# Nanobody substitutions against a FeoA-like protein

A methionine, with its long, flexible, nonpolar side chain, sits at the end of a strand in the FeoA-like domain-containing protein from Pleurocapsales, just ahead of a loop of leucine, proline, glutamate and lysine. This ferrous iron transport protein was the target, and the binder was a 125-residue nanobody. Every structure and outcome here was computed rather than measured, so ranks express predicted binding only.

Target sequence: MLVQTNIKELSMGSVATVVGFDKVYGGYIGKLLAKGLTPGTTFTVLNLTLPGSEIAIMLPEKIVKLSKPEVDALCIEEIKEEEV

Starting nanobody: DVQLVESGGGLVQPGGSLRLSCAASGRNFSVLPAGWFRQAPGKEREFVVAITRSGNTYDAVSLEGRFTISRDNAKNTVYLQINSLRPEDTAVYYCASVILRYVRSTGQPIPRMYWGQGTLVTVSS

A model of the two together, with the target as the first chain:
Amino acid sequence: MLVQTNIKELSMGSVATVVGFDKVYGGYIGKLLAKGLTPGTTFTVLNLTLPGSEIAIMLPEKIVKLSKPEVDALCIEEIKEEEV
Amino acid sequence: DVQLVESGGGLVQPGGSLRLSCAASGRNFSVLPAGWFRQAPGKEREFVVAITRSGNTYDAVSLEGRFTISRDNAKNTVYLQINSLRPEDTAVYYCASVILRYVRSTGQPIPRMYWGQGTLVTVSS
């Protein structure tokens, strides 16, 4: 079962997991991996209103900016409160 | 369990300063990223500033550097220094952190966002 959600559909403060990449934007996958966005990585959405449709996210050890094509290449699953 | 408790809110005049604290009770807060968010009356919650485990910080550019986050890992506490306060800074300020929880049956790490109760900051002459 394939689950895809765009980060821009989330709210500030939402937590999500990288589940994969969209091959339509395959040229950006290497950039995402270099930024630490591997499948299974968790992140928090910090800011959705940066210029140029950029998004700031927080990884456990760093803060990363994603360009519009990087956002479009990234497949994520939002984490809800239920899994404890 | 982990509980985040904000303090330091109150009524201040424009141009004043205020320092908010967020203390964690329970387990090791000092190794987790943390942040401050705020929600003004009738508006959506918005990002203010965050700090990573290693101490790197990121703030919302629209706040013009007036908001500074810091942490004291020995005290398991995160701070928000707010300077040059303006009426539009009136909001409930929330401390938040991402904490890994583990599914008992599989051991799978699941990050969860933990929020404090909020502390009200009112900027009024």
């Amino acid at each position: 079962m394939l689950v895809q959600t765009n980060i821009k559909e989330l709210s500030m403060g939402s937590v999500a997991t990288v589940v994969g990449f969209d091959k339509v934007y395959g040229g950006y996958i290497g950039k995402l991996l270099a930024k630490g966005l591997t499948p299974g990585t968790t992140f928090t959405v910090l800011n959705l209103t940066l210029p140029g449709s950029e998004i700031a996210i927080m990884l456990p050890e760093k803060i990363v900016k994603l360009s519009k094509p990087e956002v479009d290449a990234l497949c994520i699953e939002e984490i809800k409160e239920e899994e404890v | 369990d982990v509980q985040l408790v904000e303090s330091g809110g109150g009524l201040v005049q424009p141009g004043g300063s205020l320092r908010l604290s967020c203390a964690a009770s329970g387990r090791n807060f000092s190794v987790l990223p943390a942040g401050w968010f705020r929600q003004a009356p009738g508006k959506e919650r918005e990002f203010v500033v965050a700090i990573t485990r290693s101490g790197n910080t990121y703030d919302a550019v629209s706040l013009e550097g007036r908001f500074t986050i810091s942490r004291d890992n020995a005290k398991n506490t995160v701070y928000l220094q707010i300077n040059s306060l303006r009426p539009e800074d009136t909001a409930v300020y929330y401390c938040a952190s991402v904490i890994l929880r583990y599914v008992r049956s599989t051991g799978q790490p699941i990050p969860r966002m933990y929020w404090g109760q909020g502390t009200l900051v009112t900027v009024s002459s």

Numbering runs sequentially along each chain, without an antibody scheme. All substitutions were in the binder's three variable loops, CDR1 to CDR3. Each design was built on and compared with the best so far, called the working design. At first this was the starting nanobody, which could not be placed reliably on the target.

## Design 1: Ile110 to Val, Arg112 to His

Changing Ile110 to Val and Arg112 to His, both in CDR3, left the rank about level. Shortening two side chains and weakening a positive charge produced no dependable pose, and the starting nanobody was kept.

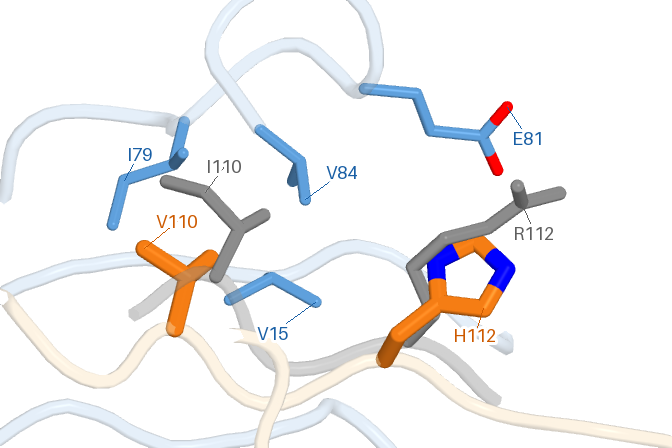
Ile110 to Val and Arg112 to His with target Val15, Ile79, Glu81 and Val84, the old binder overlaid on the new pose; in close-ups, old side chains are gray, new ones orange and target residues blue. Dashes in these pictures mark polar contacts in a single prediction; only those that persist from model to model count as bonds in the text.

## Design 2: Thr52 to Trp, Arg112 to Leu

With Thr52 to Trp in CDR2 and Arg112 to Leu in CDR3, the design ranked lower and was dropped. Both added hydrophobic surface, but the placement remained uncertain, so contacts could not explain the decline.

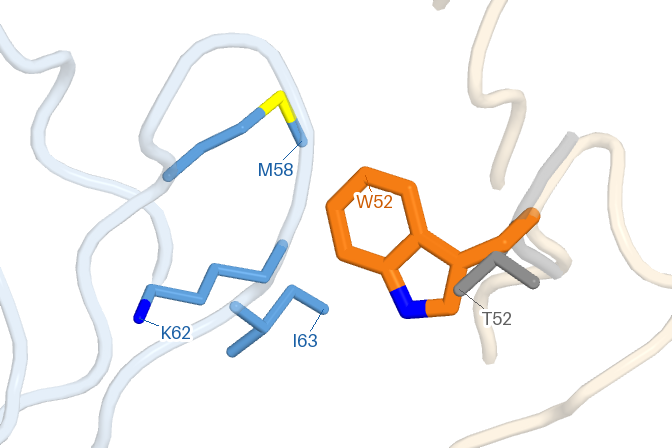
Thr52 to Trp with target Met58, Lys62 and Ile63, the old binder overlaid on the new pose.

## Design 3: Pro33 to Leu, Thr57 to Leu, Pro111 to Lys

Pro33 to Leu in CDR1, Thr57 to Leu in CDR2 and Pro111 to Lys in CDR3 together ranked lower. Removing prolines can loosen loops, but no trustworthy pose emerged to interpret, and the design was discarded.

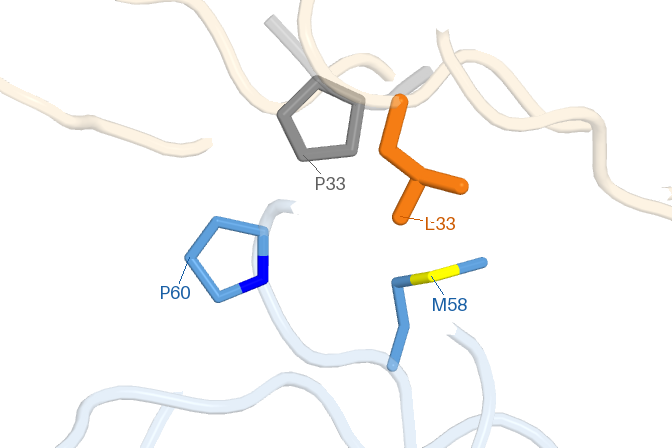
Pro33 to Leu with target Met58 and Pro60.

## Design 4: Ser54 to Ala, Tyr58 to Arg, Pro111 to Glu

Combining Ser54 to Ala and Tyr58 to Arg in CDR2 with Pro111 to Glu in CDR3 lowered the rank. Two charges came in and an aromatic ring went, with the interface still unresolved. None was retained.

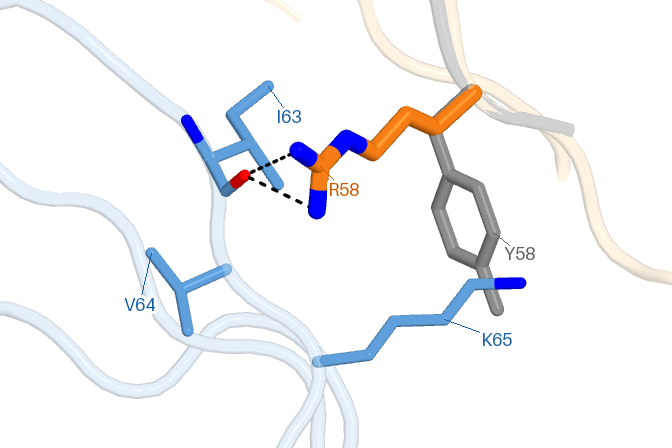
Tyr58 to Arg with target Ile63, Val64 and Lys65, the old binder overlaid on the new pose.

## Design 5: Gln108 to Glu, Arg112 to Gly

Gln108 to Glu and Arg112 to Gly made little difference to the rank. A more negative CDR3 did not settle the binder on the target, and the working design stood.

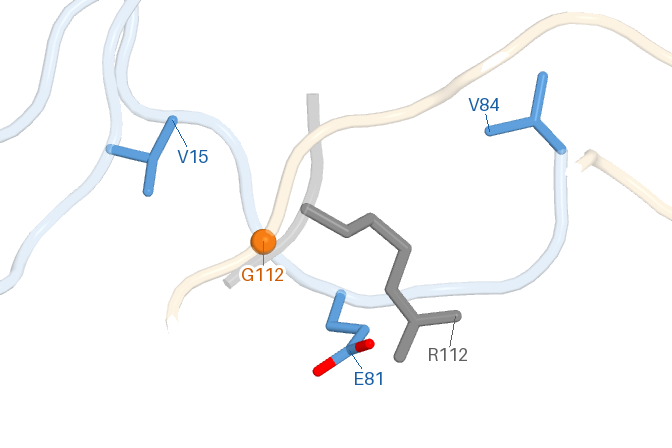
Arg112 to Gly with target Val15, Glu81 and Val84.

## Design 6: Arg101 to Ser, Pro111 to Thr

The CDR3 pair Arg101 to Ser and Pro111 to Thr ranked about the same as the start. These small hydroxyl-bearing side chains left the pose in doubt and were not adopted.

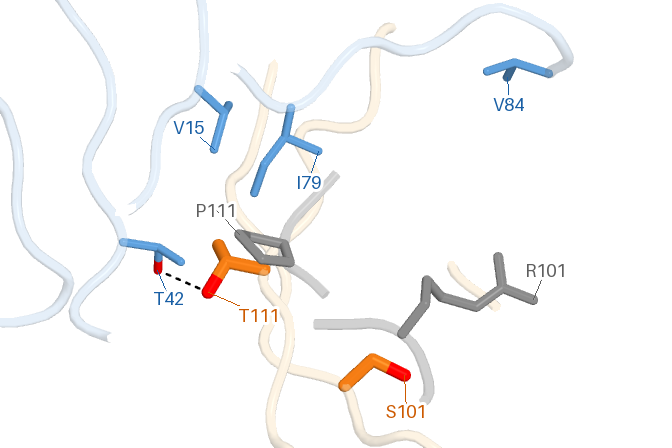
Arg101 to Ser and Pro111 to Thr with target Val15, Thr42, Ile79 and Val84.

## Design 7: Pro33 to Ser, Tyr58 to Phe, Val98 to His

Pro33 to Ser in CDR1, Tyr58 to Phe in CDR2 and Val98 to His in CDR3 ranked far higher and became the working design. A credible pose now appeared.

Binder Ser33 lay against target Met58 and hydrogen-bonded to the backbone of target Leu59 and Pro60, using its own backbone too with Pro60. Unlike proline, serine offers both a hydroxyl and an amide hydrogen. Binder Phe58 rested on target Leu50, Ala56, Ile63 and Lys65, a largely nonpolar patch that plausibly suited a ring without a hydroxyl.

Binder His98 packed against target Thr42, Phe43, Met58, Leu59 and Pro60, and hydrogen-bonded to Thr44 and the Met58 backbone, which a valine side chain cannot do. Since the three substitutions arrived together, none could be credited alone.

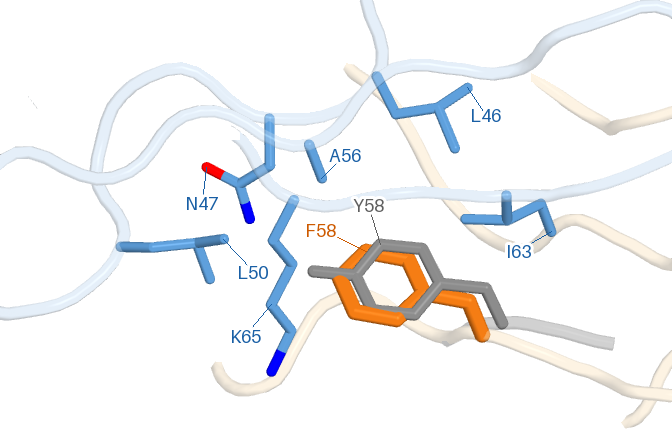
Tyr58 to Phe with target Leu46, Asn47, Leu50, Ala56, Ile63 and Lys65.

## Design 8: Leu32 to Trp, Met113 to Val

Leu32 to Trp in CDR1 with Met113 to Val in CDR3 ranked higher, and both were carried forward. Tryptophan covered target Pro60 and Glu61, as leucine had. Valine kept target Val15 but gave up methionine's reach to target Thr44 and Met58, and binder Arg53 lost its salt bridge to target Glu61. The broad indole may have fitted better against the proline ring, but the contacts alone did not explain the gain.

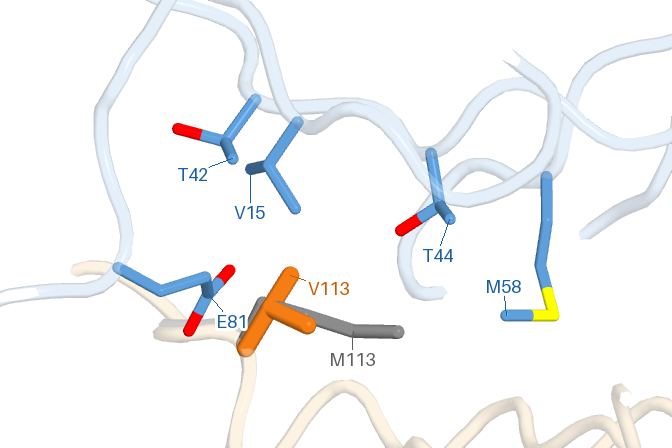
Met113 to Val with target Val15, Thr42, Thr44, Met58 and Glu81.

## Design 9: Ile51 to Val, Thr52 to Trp, Arg112 to Lys

Ile51 to Val and Thr52 to Trp in CDR2, plus Arg112 to Lys in CDR3, ranked far lower and were rejected. Binder Ile51 and Arg112 had only grazed target Ile63 and Glu83, respectively, whereas Thr52 had packed against target Lys62 and Ile63. The variant had no reliable pose. Crowding by tryptophan was a plausible cause, as the other changes were conservative.

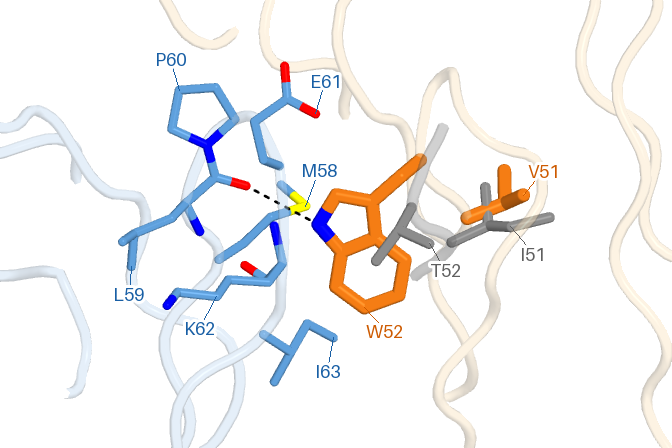
Ile51 to Val and Thr52 to Trp with target Met58, Leu59, Pro60, Glu61, Lys62 and Ile63.

## Design 10: His98 to Phe, Pro111 to Ile

The rank fell far lower with His98 to Phe and Pro111 to Ile in CDR3, and the working design stayed. Isoleucine still met target Pro60, but phenylalanine touched only target Leu46 and Met58 and lacked histidine's hydrogen bonds.

The pose shifted. Binder Arg45, Phe47 and Thr52 gained contacts with target Met12, Asn47 and Glu61, respectively, while binder Trp32 left Glu61 and Ser33 lost its hydrogen bond to target Leu59 and its backbone pairing with Pro60. This suggested that a ring without polar atoms was insufficient at position 98.

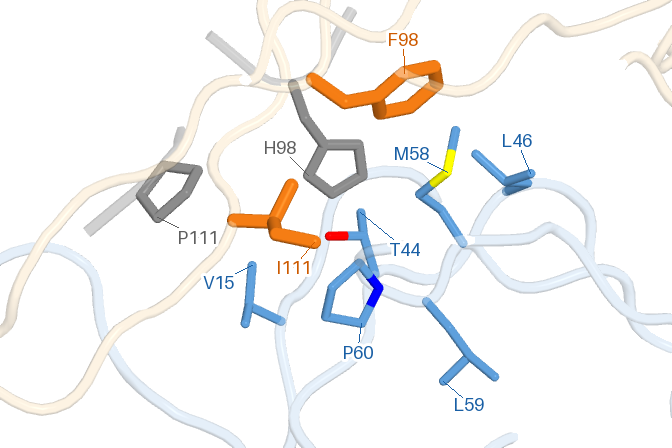
His98 to Phe and Pro111 to Ile with target Val15, Thr44, Leu46, Met58, Leu59 and Pro60, the old binder overlaid on the new pose.

## Design 11: Ala50 to Met, Phe58 to Ser

Ala50 to Met and Phe58 to Ser, both in CDR2, ranked far lower and were set aside. Alanine had sat against target Leu46, and phenylalanine had covered the patch around target Ile63. The pose became uncertain, perhaps because methionine crowded one spot or serine left the other bare.

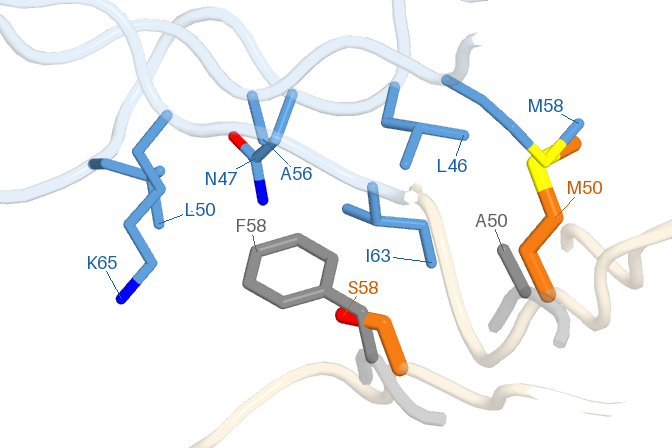
Ala50 to Met and Phe58 to Ser with target Leu46, Asn47, Leu50, Ala56, Met58, Ile63 and Lys65.

## Design 12: Ser33 to Arg, Val113 to Phe

A far lower rank followed Ser33 to Arg in CDR1 and Val113 to Phe in CDR3, so neither was kept. Serine had nestled against target Met58 and the adjoining loop backbone, and valine against target Val15. Either bulky replacement might have obstructed that close approach, and no convincing pose remained.

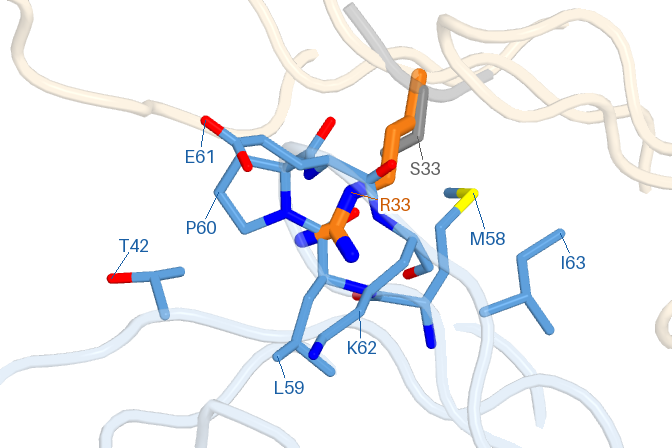
Ser33 to Arg with target Thr42, Met58, Leu59, Pro60, Glu61, Lys62 and Ile63, the variant overlaid on the earlier pose.

## Design 13: Gly35 to Tyr, Ala50 to Thr, Asn56 to Asp

Gly35 to Tyr in CDR1, with Ala50 to Thr and Asn56 to Asp in CDR2, ranked far lower and was abandoned. Glycine had brushed target Met58, alanine had packed against target Leu46, and asparagine had skimmed target Ile63. Added bulk or charge beside these nonpolar residues could explain why the binder could no longer be placed.

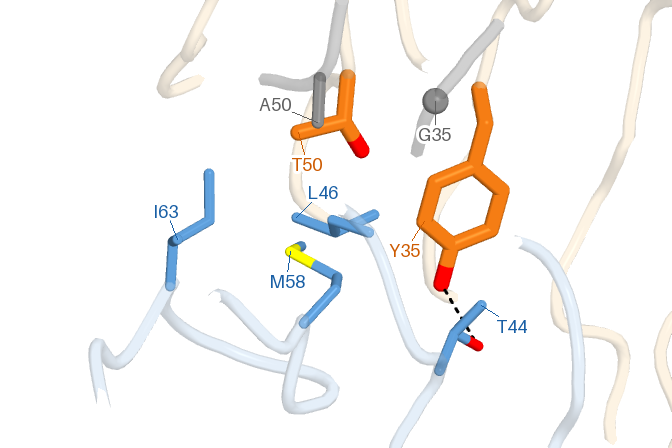
Gly35 to Tyr and Ala50 to Thr with target Thr44, Leu46, Met58 and Ile63.

## Design 14: Trp32 to Leu, His98 to Ser

Returning Trp32 to Leu in CDR1 while changing His98 to Ser in CDR3 ranked lower, leaving the working design unchanged. Leucine kept target Pro60 but lost Glu61. Serine reached only target Pro60, apparently too short to reproduce histidine's packing and hydrogen bonds. Binder Arg53 regained its salt bridge to target Glu61, evidently without offsetting the losses.

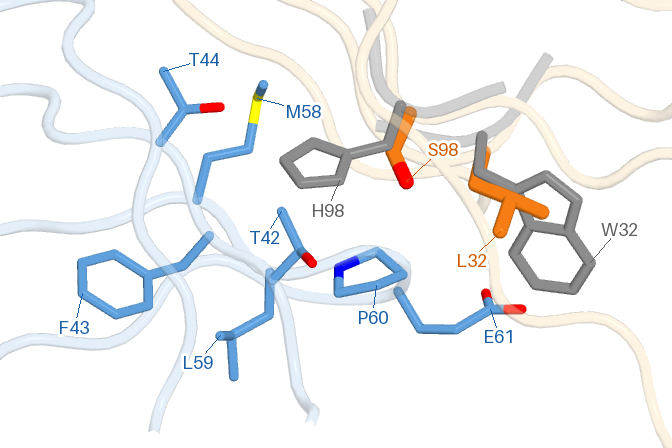
Trp32 to Leu and His98 to Ser with target Thr42, Phe43, Thr44, Met58, Leu59, Pro60 and Glu61.

## Design 15: Thr52 to Ser, Pro111 to Thr

Thr52 to Ser in CDR2 and Pro111 to Thr in CDR3 ranked higher, giving a new working design. Thr111 met target Pro60 as proline had. Where Thr52 had packed against target Lys62 and Ile63, serine only brushed them and Glu61.

Meanwhile binder Ala50 reached target Ile63, and binder Arg53 gained packing and a backbone-to-backbone hydrogen bond with target Glu61. Removing a methyl group may have let CDR2 settle closer, although the two substitutions were not tested separately.

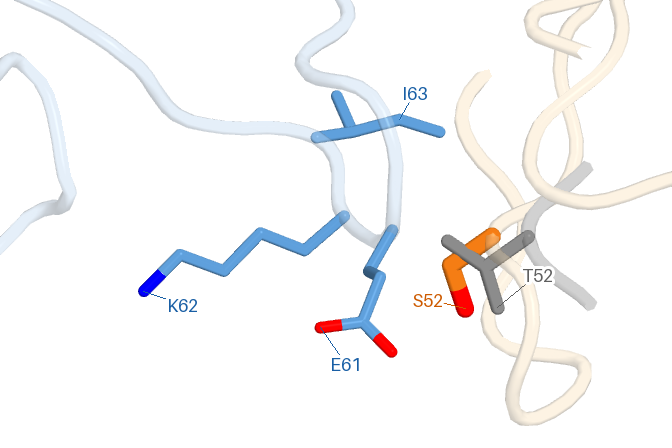
Thr52 to Ser with target Glu61, Lys62 and Ile63.

## Design 16: Ala34 to Pro, Arg53 to Tyr, Ser54 to Phe

Ala34 to Pro in CDR1, alongside Arg53 to Tyr and Ser54 to Phe in CDR2, ranked far lower and was not retained. Ala34 and Ser54 had lightly touched target Met58 and Glu61, respectively. Arg53 had held Glu61 through packing, a backbone hydrogen bond and a salt bridge. The pose was no longer dependable, possibly reflecting the lost charge, the aromatic bulk or proline's backbone constraint.

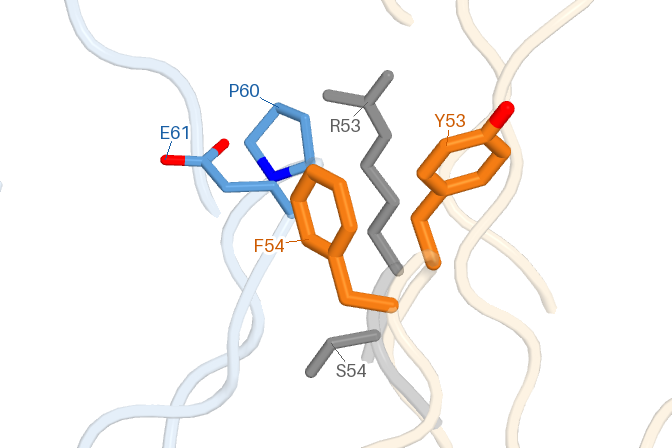
Arg53 to Tyr and Ser54 to Phe with target Pro60 and Glu61.

## Design 17: Ala34 to Pro, Ser52 to Thr

Ala34 to Pro in CDR1 with Ser52 to Thr in CDR2 ranked far lower, and the working design held. Proline grazed target Met58 as alanine had, and threonine again packed against target Lys62 and Ile63. Binder Ser33 and Arg53 lost their backbone pairings with target Pro60 and Glu61, and binder Ala50 lost target Ile63. Threonine may have undone the closer CDR2 fit, while proline may have distorted its neighbor Ser33.

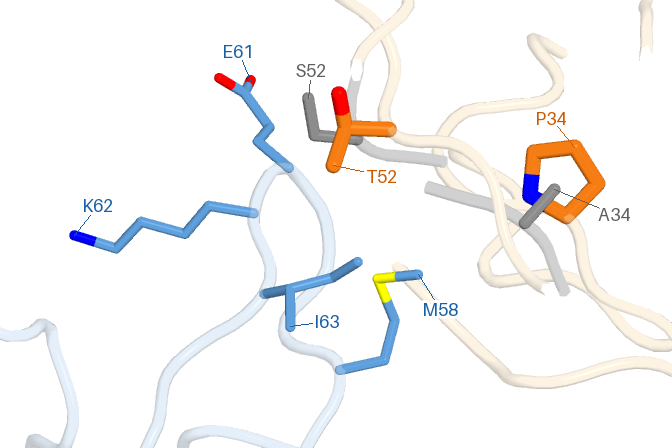
Ala34 to Pro and Ser52 to Thr with target Met58, Glu61, Lys62 and Ile63.

## The resulting nanobody

Design 15 was the best overall, ranking far higher than the start, with a confidently predicted interface. It carried Leu32 to Trp, Pro33 to Ser, Thr52 to Ser, Tyr58 to Phe, Val98 to His, Pro111 to Thr and Met113 to Val.

Final nanobody: DVQLVESGGGLVQPGGSLRLSCAASGRNFSVWSAGWFRQAPGKEREFVVAISRSGNTFDAVSLEGRFTISRDNAKNTVYLQINSLRPEDTAVYYCASHILRYVRSTGQPITRVYWGQGTLVTVSS

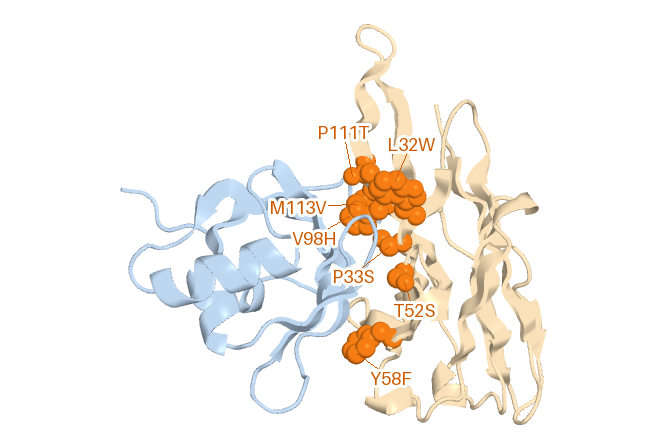
The whole final complex, with the target pale blue, the binder pale orange and side chains that differ from the start as orange spheres.

## What this target wants from a binder

The predictions favored a binder centered on target Met58 and the following loop, with hydrogen bonds to their backbone. That meant a polar ring at binder position 98, where histidine also reached target Thr44, and a small hydrogen-bonding residue such as serine at 33. Binder Arg53 complemented target Glu61, though its salt bridge did not consistently track rank.

Around this center, the models favored nonpolar cover: binder Trp32 over target Pro60, Phe58 on the patch around target Ile63, and Val113 against target Val15. Binder Thr111 also met Pro60. The unchanged framework residues Phe37, Arg45, Phe47 and Trp115 together covered target Met12, Gly13 and Leu46, with Arg45 hydrogen-bonding to the Met12 backbone.

Small residues were favored at binder positions 35, 50 and 52. The predictions argued against bulk there or at 33, proline at 34, and loss of His98 or the ring at 58. Because substitutions were always tested in groups, each of these preferences remains an inference.